# Side-chain changes in an antibody Fv modelled against a MoaD/ThiS family protein

The target was a MoaD/ThiS family protein from an unclassified Phenylobacterium.

Target sequence: MTSDSVDLAEPPRARAGAIARVLFFGRLADLFGRSMSVIIPAEGCAVSDLRIRIAATVEGGAEALGQPGVRVAVDQLMACGDPWVSPGQDVAFLPAFSGG

Starting heavy (HC) and light (LC) variable domains, each numbered sequentially: VH: QVQLQQPGAELVKPGASVKLSCKASGYNKGLVYNHWVKQRPGHGLEWIGEIFASFGVINYNEKIQKKATLTADKSSSTAFMQLSSLTSEDSAVYYCAREEIVSQNTVWGAGTTVTVSS VL: DILLTQSPAILSVSPGERVSFSCRASQSVRDQLHWYQQRTNGSPRLLIKYASTSASGIPSRFSGSGSGTDFTLSINSVESEDIANYYCQQDYTTPLTFGSGTKLEIK

The predicted pose of the binder on its target:
């Protein structure tokens, strides 16, 4: 929203948040809904930061997202480590499934 | 712009099955739900289910008798719904809808009119 | 299941009047409430997504408001082409549900 009127060739300044659209499947959807708009920094954030923001929206959210086997996909690719999420990307949280 | 193509009409006998198609035309990458919705003459809209093919997720409306089986063929950009054990109660217009997650745009087909007659 | 109650069943107004459609959810759906128009013999057409955001190509006379359980669709100056049934729909949780609809008539 607000940006200084000073136009310097410097590193980007912090700006008003952007929206990431997050999908939930299985029992996660029962708790968080099928999807959620999450405010994130305009430059994006790590999935771990996104997870914290999501967990804060619902009582029991941190426990639910922290269950073993919960997986994250960014732009349809299952995440390894803690990938970066940019505004406009698809993020999905999937519960563990036993068996095939 | 994505458009959804559905056959206009299907006439079937009681007890038979029918497989309805919903073909997406136009280029679209991204996460989508393919939804199916029933509308009987003079009635409102009833959600049947959804398929999220990218992750193999299928959800059905558990509050109605299960008649539908949802599938999708990514190579042809076509979603399918098979309706089984048809009765006169299944005579309706069946719409498909494509929900694009990132754009938040939803496109509807023109619907297929299924008539179950003896 | 989340029940969406629309009232009234029929709205009858003159051209140029402002009209409002009401939708009440049986539990909070946050902002995940959408509005559709369906003309006779037509397919549903998305008007308003996420309570208040206009869908692509929708005339500016349509607007939406509300959150949680109480939602309103408004047309600020009704035109004859607006004769249709109007439905609210939630996608917060499965099963997805629609309201029973409100029919708009022009006097």
């Amino acid at each position: 929203m607000t940006s200084d009127s000073v136009d310097l060739a410097e590193p980007p300044r912090a700006r008003a948040g952007a929206i990431a659209r997050v999908l939930f499947f299985g029992r996660l959807a029962d708790l968080f809904g099928r999807s959620m708009s999450v405010i994130i920094p305009a430059e994006g954030c790590a999935v771990s930061d996104l997870r914290i923001r999501i967990a804060a929206t619902v009582e029991g959210g941190a426990e639910a997202l922290g269950q073993p086997g919960v997986r994250v996909a960014v732009d349809q690719l299952m995440a390894c480590g803690d990938p970066w999420v940019s505004p406009g990307q698809d993020v999905a949280f999937l519960p563990a499934f036993s068996g095939g | 712009q994505v458009q959804l193509q559905q056959p206009g009409a299907e006439l079937v006998k009681p007890g038979a099955s029918v497989k309805l198609s919903c073909k997406a035309s136009g280029y679209n990458k991204g996460l989508v739900y393919n939804h199916w919705v029933k509308q009987r003459p003079g009635h409102g809209l009833e959600w049947i289910g959804e398929i999220f093919a990218s992750f193999g997720v299928i959800n059905y409306n558990e509050k109605i008798q299960k008649k539908a089986t949802l599938t999708a063929d990514k190579s042809s950009s076509t979603a399918f719904m098979q309706l089984s054990s048809l009765t006169s109660e299944d005579s309706a217009v069946y719409y498909c809808a494509r929900e694009e997650i990132v754009s938040q745009n939803t496109v509807w087909g023109a619907g297929t009119t299924v008539t179950v007659s003896s | 299941d989340i029940l969406l109650t629309q009232s009234p069943a029929i709205l009858s107004v003159s051209p140029g009047e402002r009209v409002s459609f009401s939708c009440r959810a049986s539990q909070s759906v946050r902002d995940q409430l959408h509005w559709y128009q369906q003309r006779t013999n037509g397919s549903p057409r998305l008007l308003i997504k996420y309570a208040s955001t206009s869908a692509s190509g929708i005339p500016s006379r349509f607007s939406g408001s509300g959150s949680g359980t109480d939602f309103t669709l408004s047309i600020n100056s009704v035109e004859s082409e607006d004769i249709a049934n109007y439905y609210c729909q939630q996608d917060y949780t499965t099963p997805l549900t629609f309201g029973s609809g409100t029919k708009l008539e022009i006097k």

All structures and outcomes below were computed with a structural model and have not been verified by experiment.

## 1. HC L31E

Relative to the starting design, HC L31E weakened the predicted association with the target. In CDR-H1, leucine had rested against target Q76 and D90. Glutamate hydrogen-bonded to Q76 but left D90, possibly because both were acidic. LC R30 also lost its hydrogen bond to the backbone of target S35.

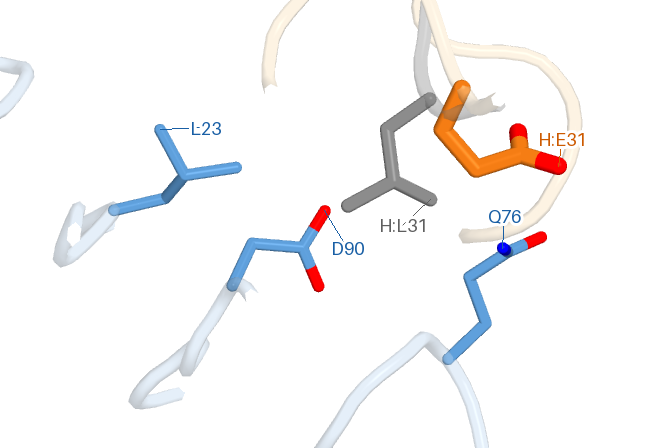
HC L31E near target L23, Q76 and D90, with the old side chain gray, the new one orange and target residues blue. Here and below, any dashes link polar atoms that lie close in one sampled model; the description keeps to bonds found in a majority of the models.

## 2. LC D91N

The change LC D91N brought a decline in predicted binding. This CDR-L3 aspartate had held target R34 through a salt bridge and a backbone hydrogen bond. Asparagine is similar in shape but uncharged. The variant could not be placed reliably on the target, so the cause remained uncertain.

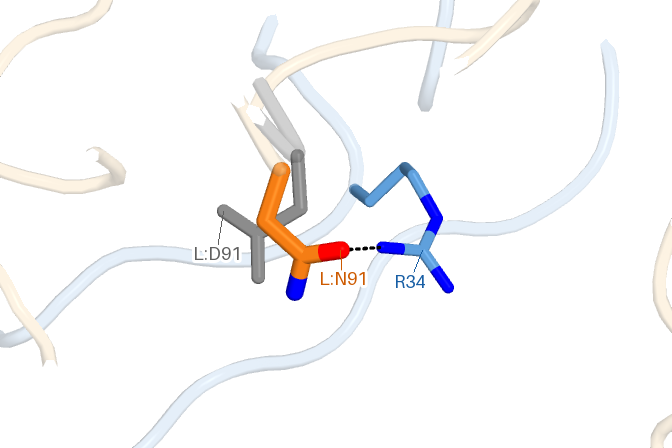
LC D91N beside target R34.

## 3. HC F55K

In the model, the HC F55K variant looked like a far worse binder than the current lead. The CDR-H2 phenylalanine had covered a hydrophobic patch formed by target F25, A73, M78, A92 and L94. No dependable complex emerged with lysine, whose charge would probably be costly to bury there.

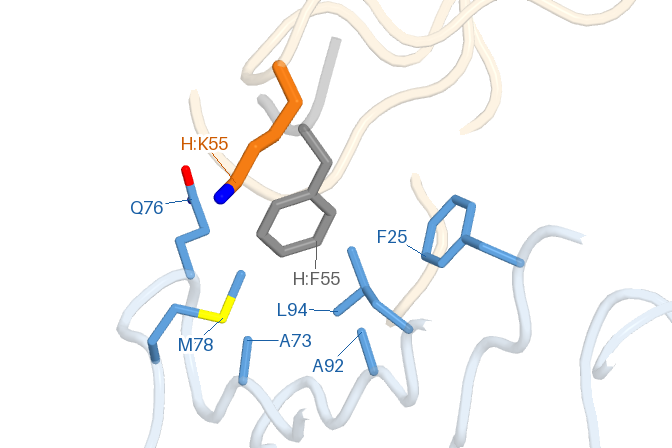
HC F55K, laid onto the earlier design's pose, with target F25, A73, Q76, M78, A92 and L94.

## 4. HC E50S

Relative to the current lead, HC E50S greatly weakened the modelled association. The CDR-H2 glutamate had formed a salt bridge with target R34, and with serine the binding orientation became uncertain. A short, neutral side chain presumably could neither reach the arginine nor balance its charge.

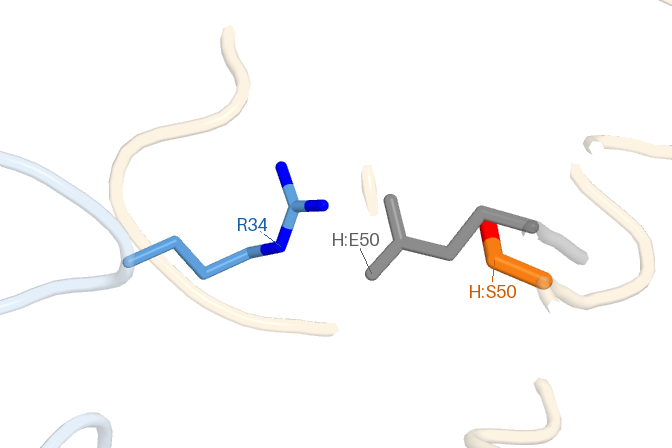
HC E50S beside target R34.

## 5. HC F55H

With the change HC F55H, the predicted outcome was a steep decline in binding. The model found no convincing fit for this variant. Histidine retained an aromatic ring, but a smaller and more polar one, which likely suited the hydrophobic surface around target F25 and L94 poorly.

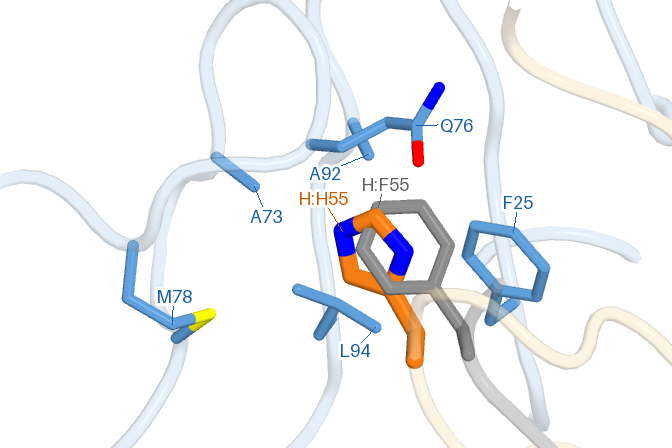
HC F55H with target F25, A73, Q76, M78, A92 and L94.

## 6. LC Y92T

The LC Y92T variant was predicted to be a much worse binder than the current lead. The CDR-L3 tyrosine had lain against target G33 while its backbone hydrogen-bonded to that of target R34. Threonine yielded no trustworthy complex. Exchanging a flat ring for a short, branched side chain may have unsettled this pairing of loops.

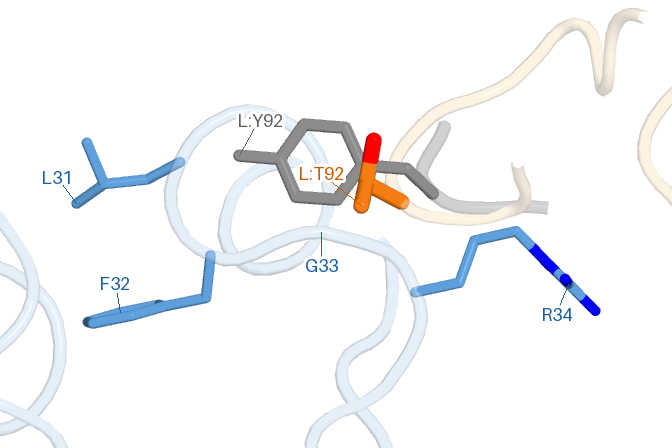
LC Y92T with target L31, F32, G33 and R34.

## 7. HC Y33F

HC Y33F weakened the computed association relative to the current lead. The CDR-H1 tyrosine had contacted target R34, whereas phenylalanine contacted target F25 instead. HC I101 gained contact with target R21, but LC R30 lost its bond to the target S35 backbone. The hydroxyl may have helped keep the ring beside the polar arginine.

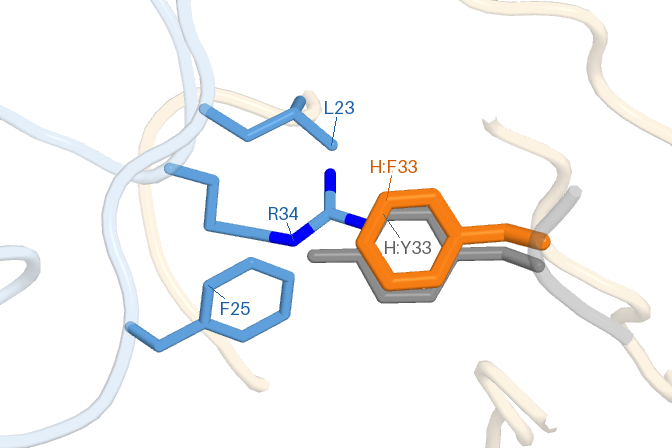
HC Y33F with target L23, F25 and R34.

## 8. LC T93K

The change LC T93K improved predicted binding. In CDR-L3, threonine had only grazed target R34. Lysine lay along target G33 and donated a hydrogen bond to the backbone of D30, in a target helix. Its length and terminal amine probably let it reach a carbonyl that threonine could not. This variant became the current lead.

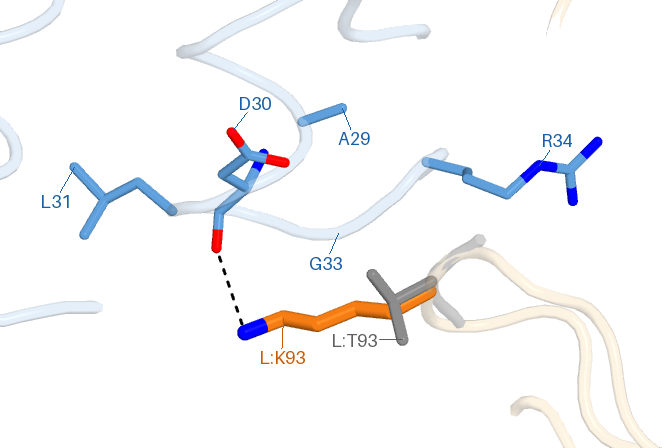
LC T93K with target A29, D30, L31, G33 and R34.

## 9. HC F55P/LC Y92F

The HC F55P/LC Y92F variant looked like a worse binder than the current lead in the model. HC P55 gave up the hydrophobic patch and target Q76, retaining only a marginal contact with target L94. LC F92 preserved the tyrosine's contact with target G33 and backbone bond to R34. Proline was thus the likelier cause, although neither change was tested alone.

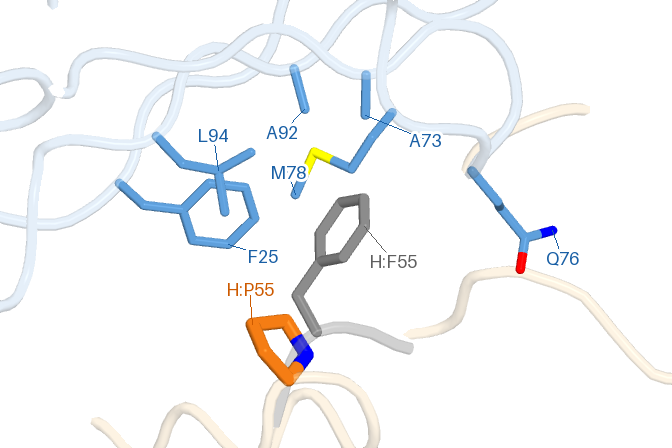
HC F55P with target F25, A73, Q76, M78, A92 and L94.

## 10. LC D91I/Y92H

Relative to the current lead, LC D91I/Y92H strengthened the predicted association. Both CDR-L3 positions kept their backbone hydrogen bonds with target R34, but isoleucine gave up the salt bridge and histidine lost the contact with target G33. These contacts did not explain the gain, nor could either change be credited separately. The result did suggest that an acid at LC 91 was dispensable in this setting. Both changes were carried forward.

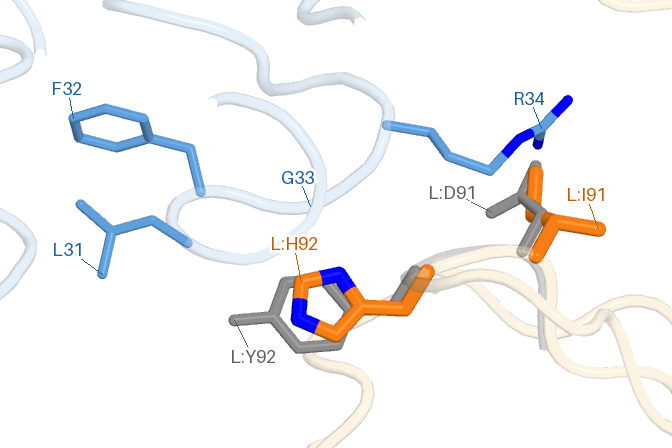
LC D91I/Y92H with target L31, F32, G33 and R34.

## 11. HC F55T

The change HC F55T led to a large decline in modelled binding. Where phenylalanine had spanned the hydrophobic patch, threonine only brushed target F25. It was probably too short and too polar to cover the surface extending to target A73, M78, A92 and L94.

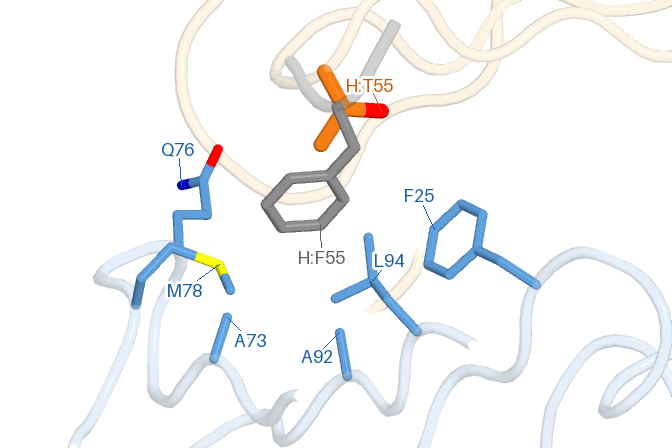
HC F55T with target F25, A73, Q76, M78, A92 and L94.

## 12. HC V102R

The HC V102R variant was predicted to be a better binder than the current lead. This CDR-H3 valine had been making only faint contact with target D90. Arginine formed salt bridges with both D90 and target D75, suggesting that a long, positive side chain complemented this acidic region. The change was retained.

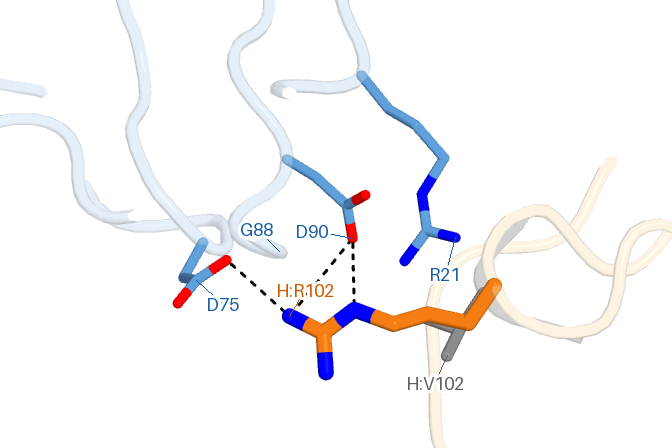
HC V102R with target R21, D75, G88 and D90.

## 13. HC F55V/LC L96A

Relative to the current lead, HC F55V/LC L96A sharply weakened the computed association. HC V55 reached only target F25 and L94, and LC A96, in CDR-L3, lost the leucine's contact with target R34. HC L31 gained contact with target L23, and the backbones of HC G30 and HC L31 bonded to target Q76 and D90, respectively. These gains apparently did not offset the two shortened side chains, whose separate costs were unknown.

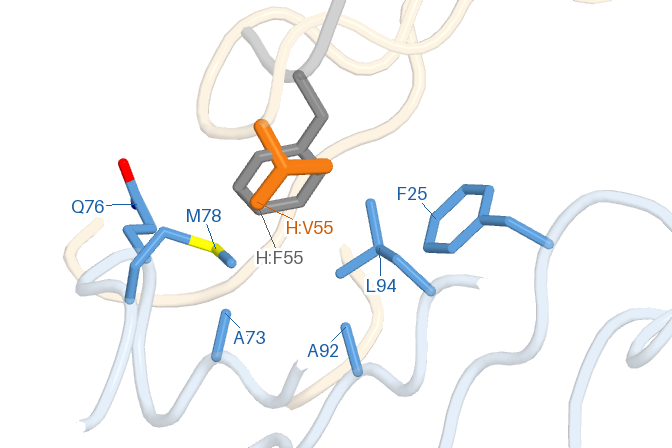
HC F55V with target F25, A73, Q76, M78, A92 and L94.

## 14. HC L31E

Applied to the current lead, the change HC L31E left predicted binding about the same. Glutamate again touched target Q76 and left D90, this time without a hydrogen bond. Unlike in variant 1, HC R102 was present to pair with target D90, which may have eased any repulsion. Leucine was kept.

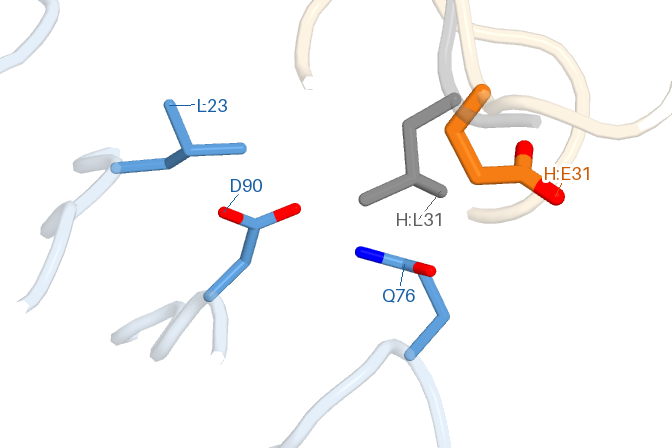
HC L31E with target L23, Q76 and D90.

## 15. HC F55L

In the model, the HC F55L variant looked like a worse binder than the current lead. Leucine kept contact with target F25 but lost target A73, Q76, M78, A92 and L94. Hydrophobicity alone thus seemed insufficient, and the broad, flat ring of phenylalanine probably mattered as well.

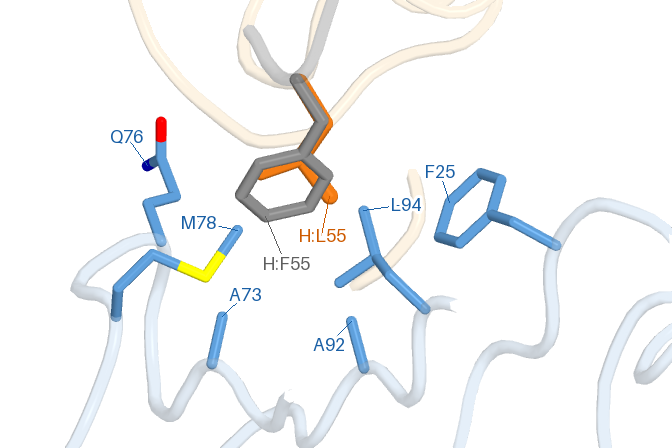
HC F55L with target F25, A73, Q76, M78, A92 and L94.

## 16. LC L96F

LC L96F weakened the predicted association relative to the current lead. Like leucine, phenylalanine sat against target R34. Elsewhere, HC R102 lost its salt bridge with target D75, HC Y33 left target F25, and LC R30 lost its bond to the target S35 backbone. HC L31 gained contact with target L23, and HC R102 bonded to the target G88 backbone. The bulkier ring may have shifted the whole interface.

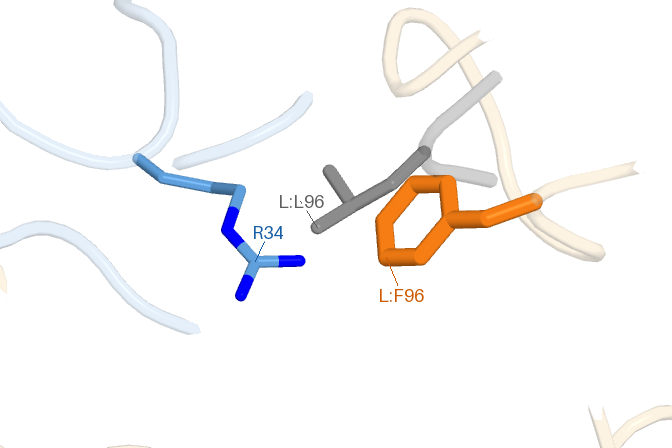
LC L96F beside target R34.

## 17. HC F52Y/V57I

The paired change HC F52Y/V57I made no appreciable difference to modelled binding. In CDR-H2, tyrosine kept the contacts with target L23 and F25, and isoleucine still met F25, although HC F55 lost touch with target A73. The added hydroxyl and extra carbon found no new partners, and neither change was adopted.

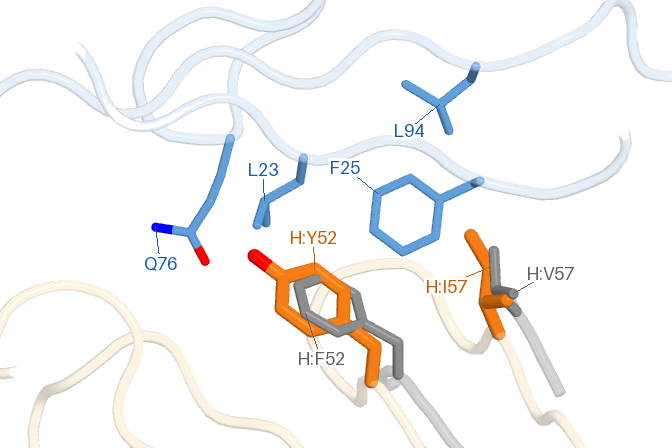
HC F52Y/V57I with target L23, F25, Q76 and L94.

## 18. HC T106V

The HC T106V variant was predicted to bind neither better nor worse than the current lead. Neither side chain at this CDR-H3 position made lasting contact with the target, which plausibly explained the result. LC D31 came close to the like-charged target D4, without evident cost. Threonine was kept.

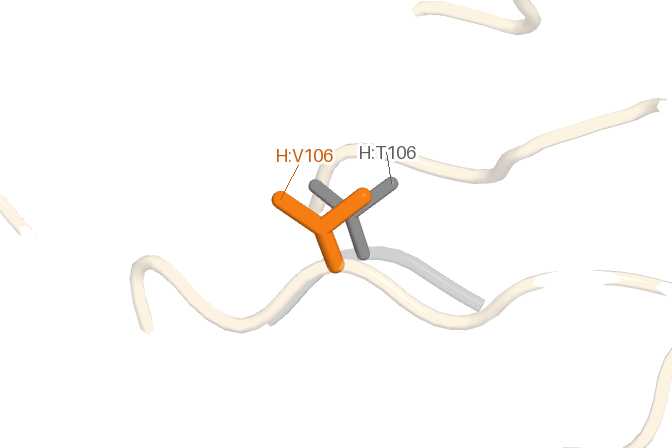
HC T106V, with no target residue close enough to be drawn.

## Final design

The best design was variant 12, carrying HC V102R and LC D91I/Y92H/T93K. It was predicted to bind far better than the starting design, and its interface was modelled with confidence.

Final sequences: VH: QVQLQQPGAELVKPGASVKLSCKASGYNKGLVYNHWVKQRPGHGLEWIGEIFASFGVINYNEKIQKKATLTADKSSSTAFMQLSSLTSEDSAVYYCAREEIRSQNTVWGAGTTVTVSS VL: DILLTQSPAILSVSPGERVSFSCRASQSVRDQLHWYQQRTNGSPRLLIKYASTSASGIPSRFSGSGSGTDFTLSINSVESEDIANYYCQQIHKTPLTFGSGTKLEIK

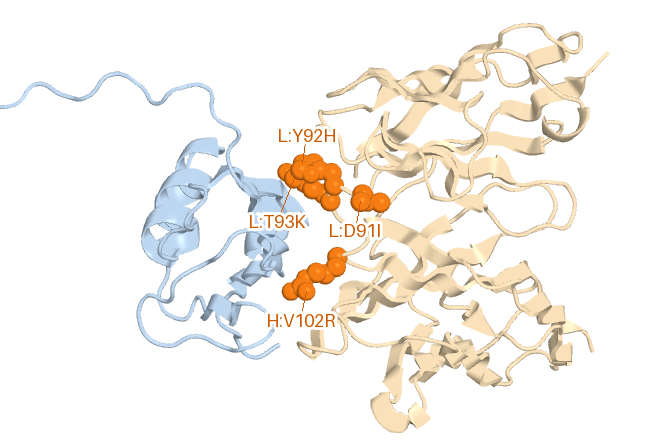
The whole final complex, with the target pale blue, the binder pale orange and side chains that differ from the start as orange spheres.

## What the predictions favored

On the target's hydrophobic patch, the predictions favored phenylalanine at HC 55, covering target F25, A73, M78, A92 and L94. Every variant that replaced it fared worse, whether the substitute was charged, polar or a smaller hydrophobe. HC F52, V57 and I101 extended the nonpolar contact over target L23 and F25, and conservative enlargement at HC 52 and 57 together was tolerated.

Around target R34, they favored an acid at HC 50, joined in the final design by a salt bridge from HC E99. Tyrosine at HC 33 and leucine at LC 96 flanked the arginine, and phenylalanine was a poorer choice at either position. LC 91 and 92 bonded to R34 through their backbones, with isoleucine and histidine the preferred pair tested. Asparagine at LC 91 and especially threonine at LC 92 were disfavored.

Where contact had been faint, the predictions favored long, basic side chains: lysine at LC 93 for the target D30 backbone, and arginine at HC 102 for target D75 and D90. An acid at HC 31, near target D90, was at best neutral.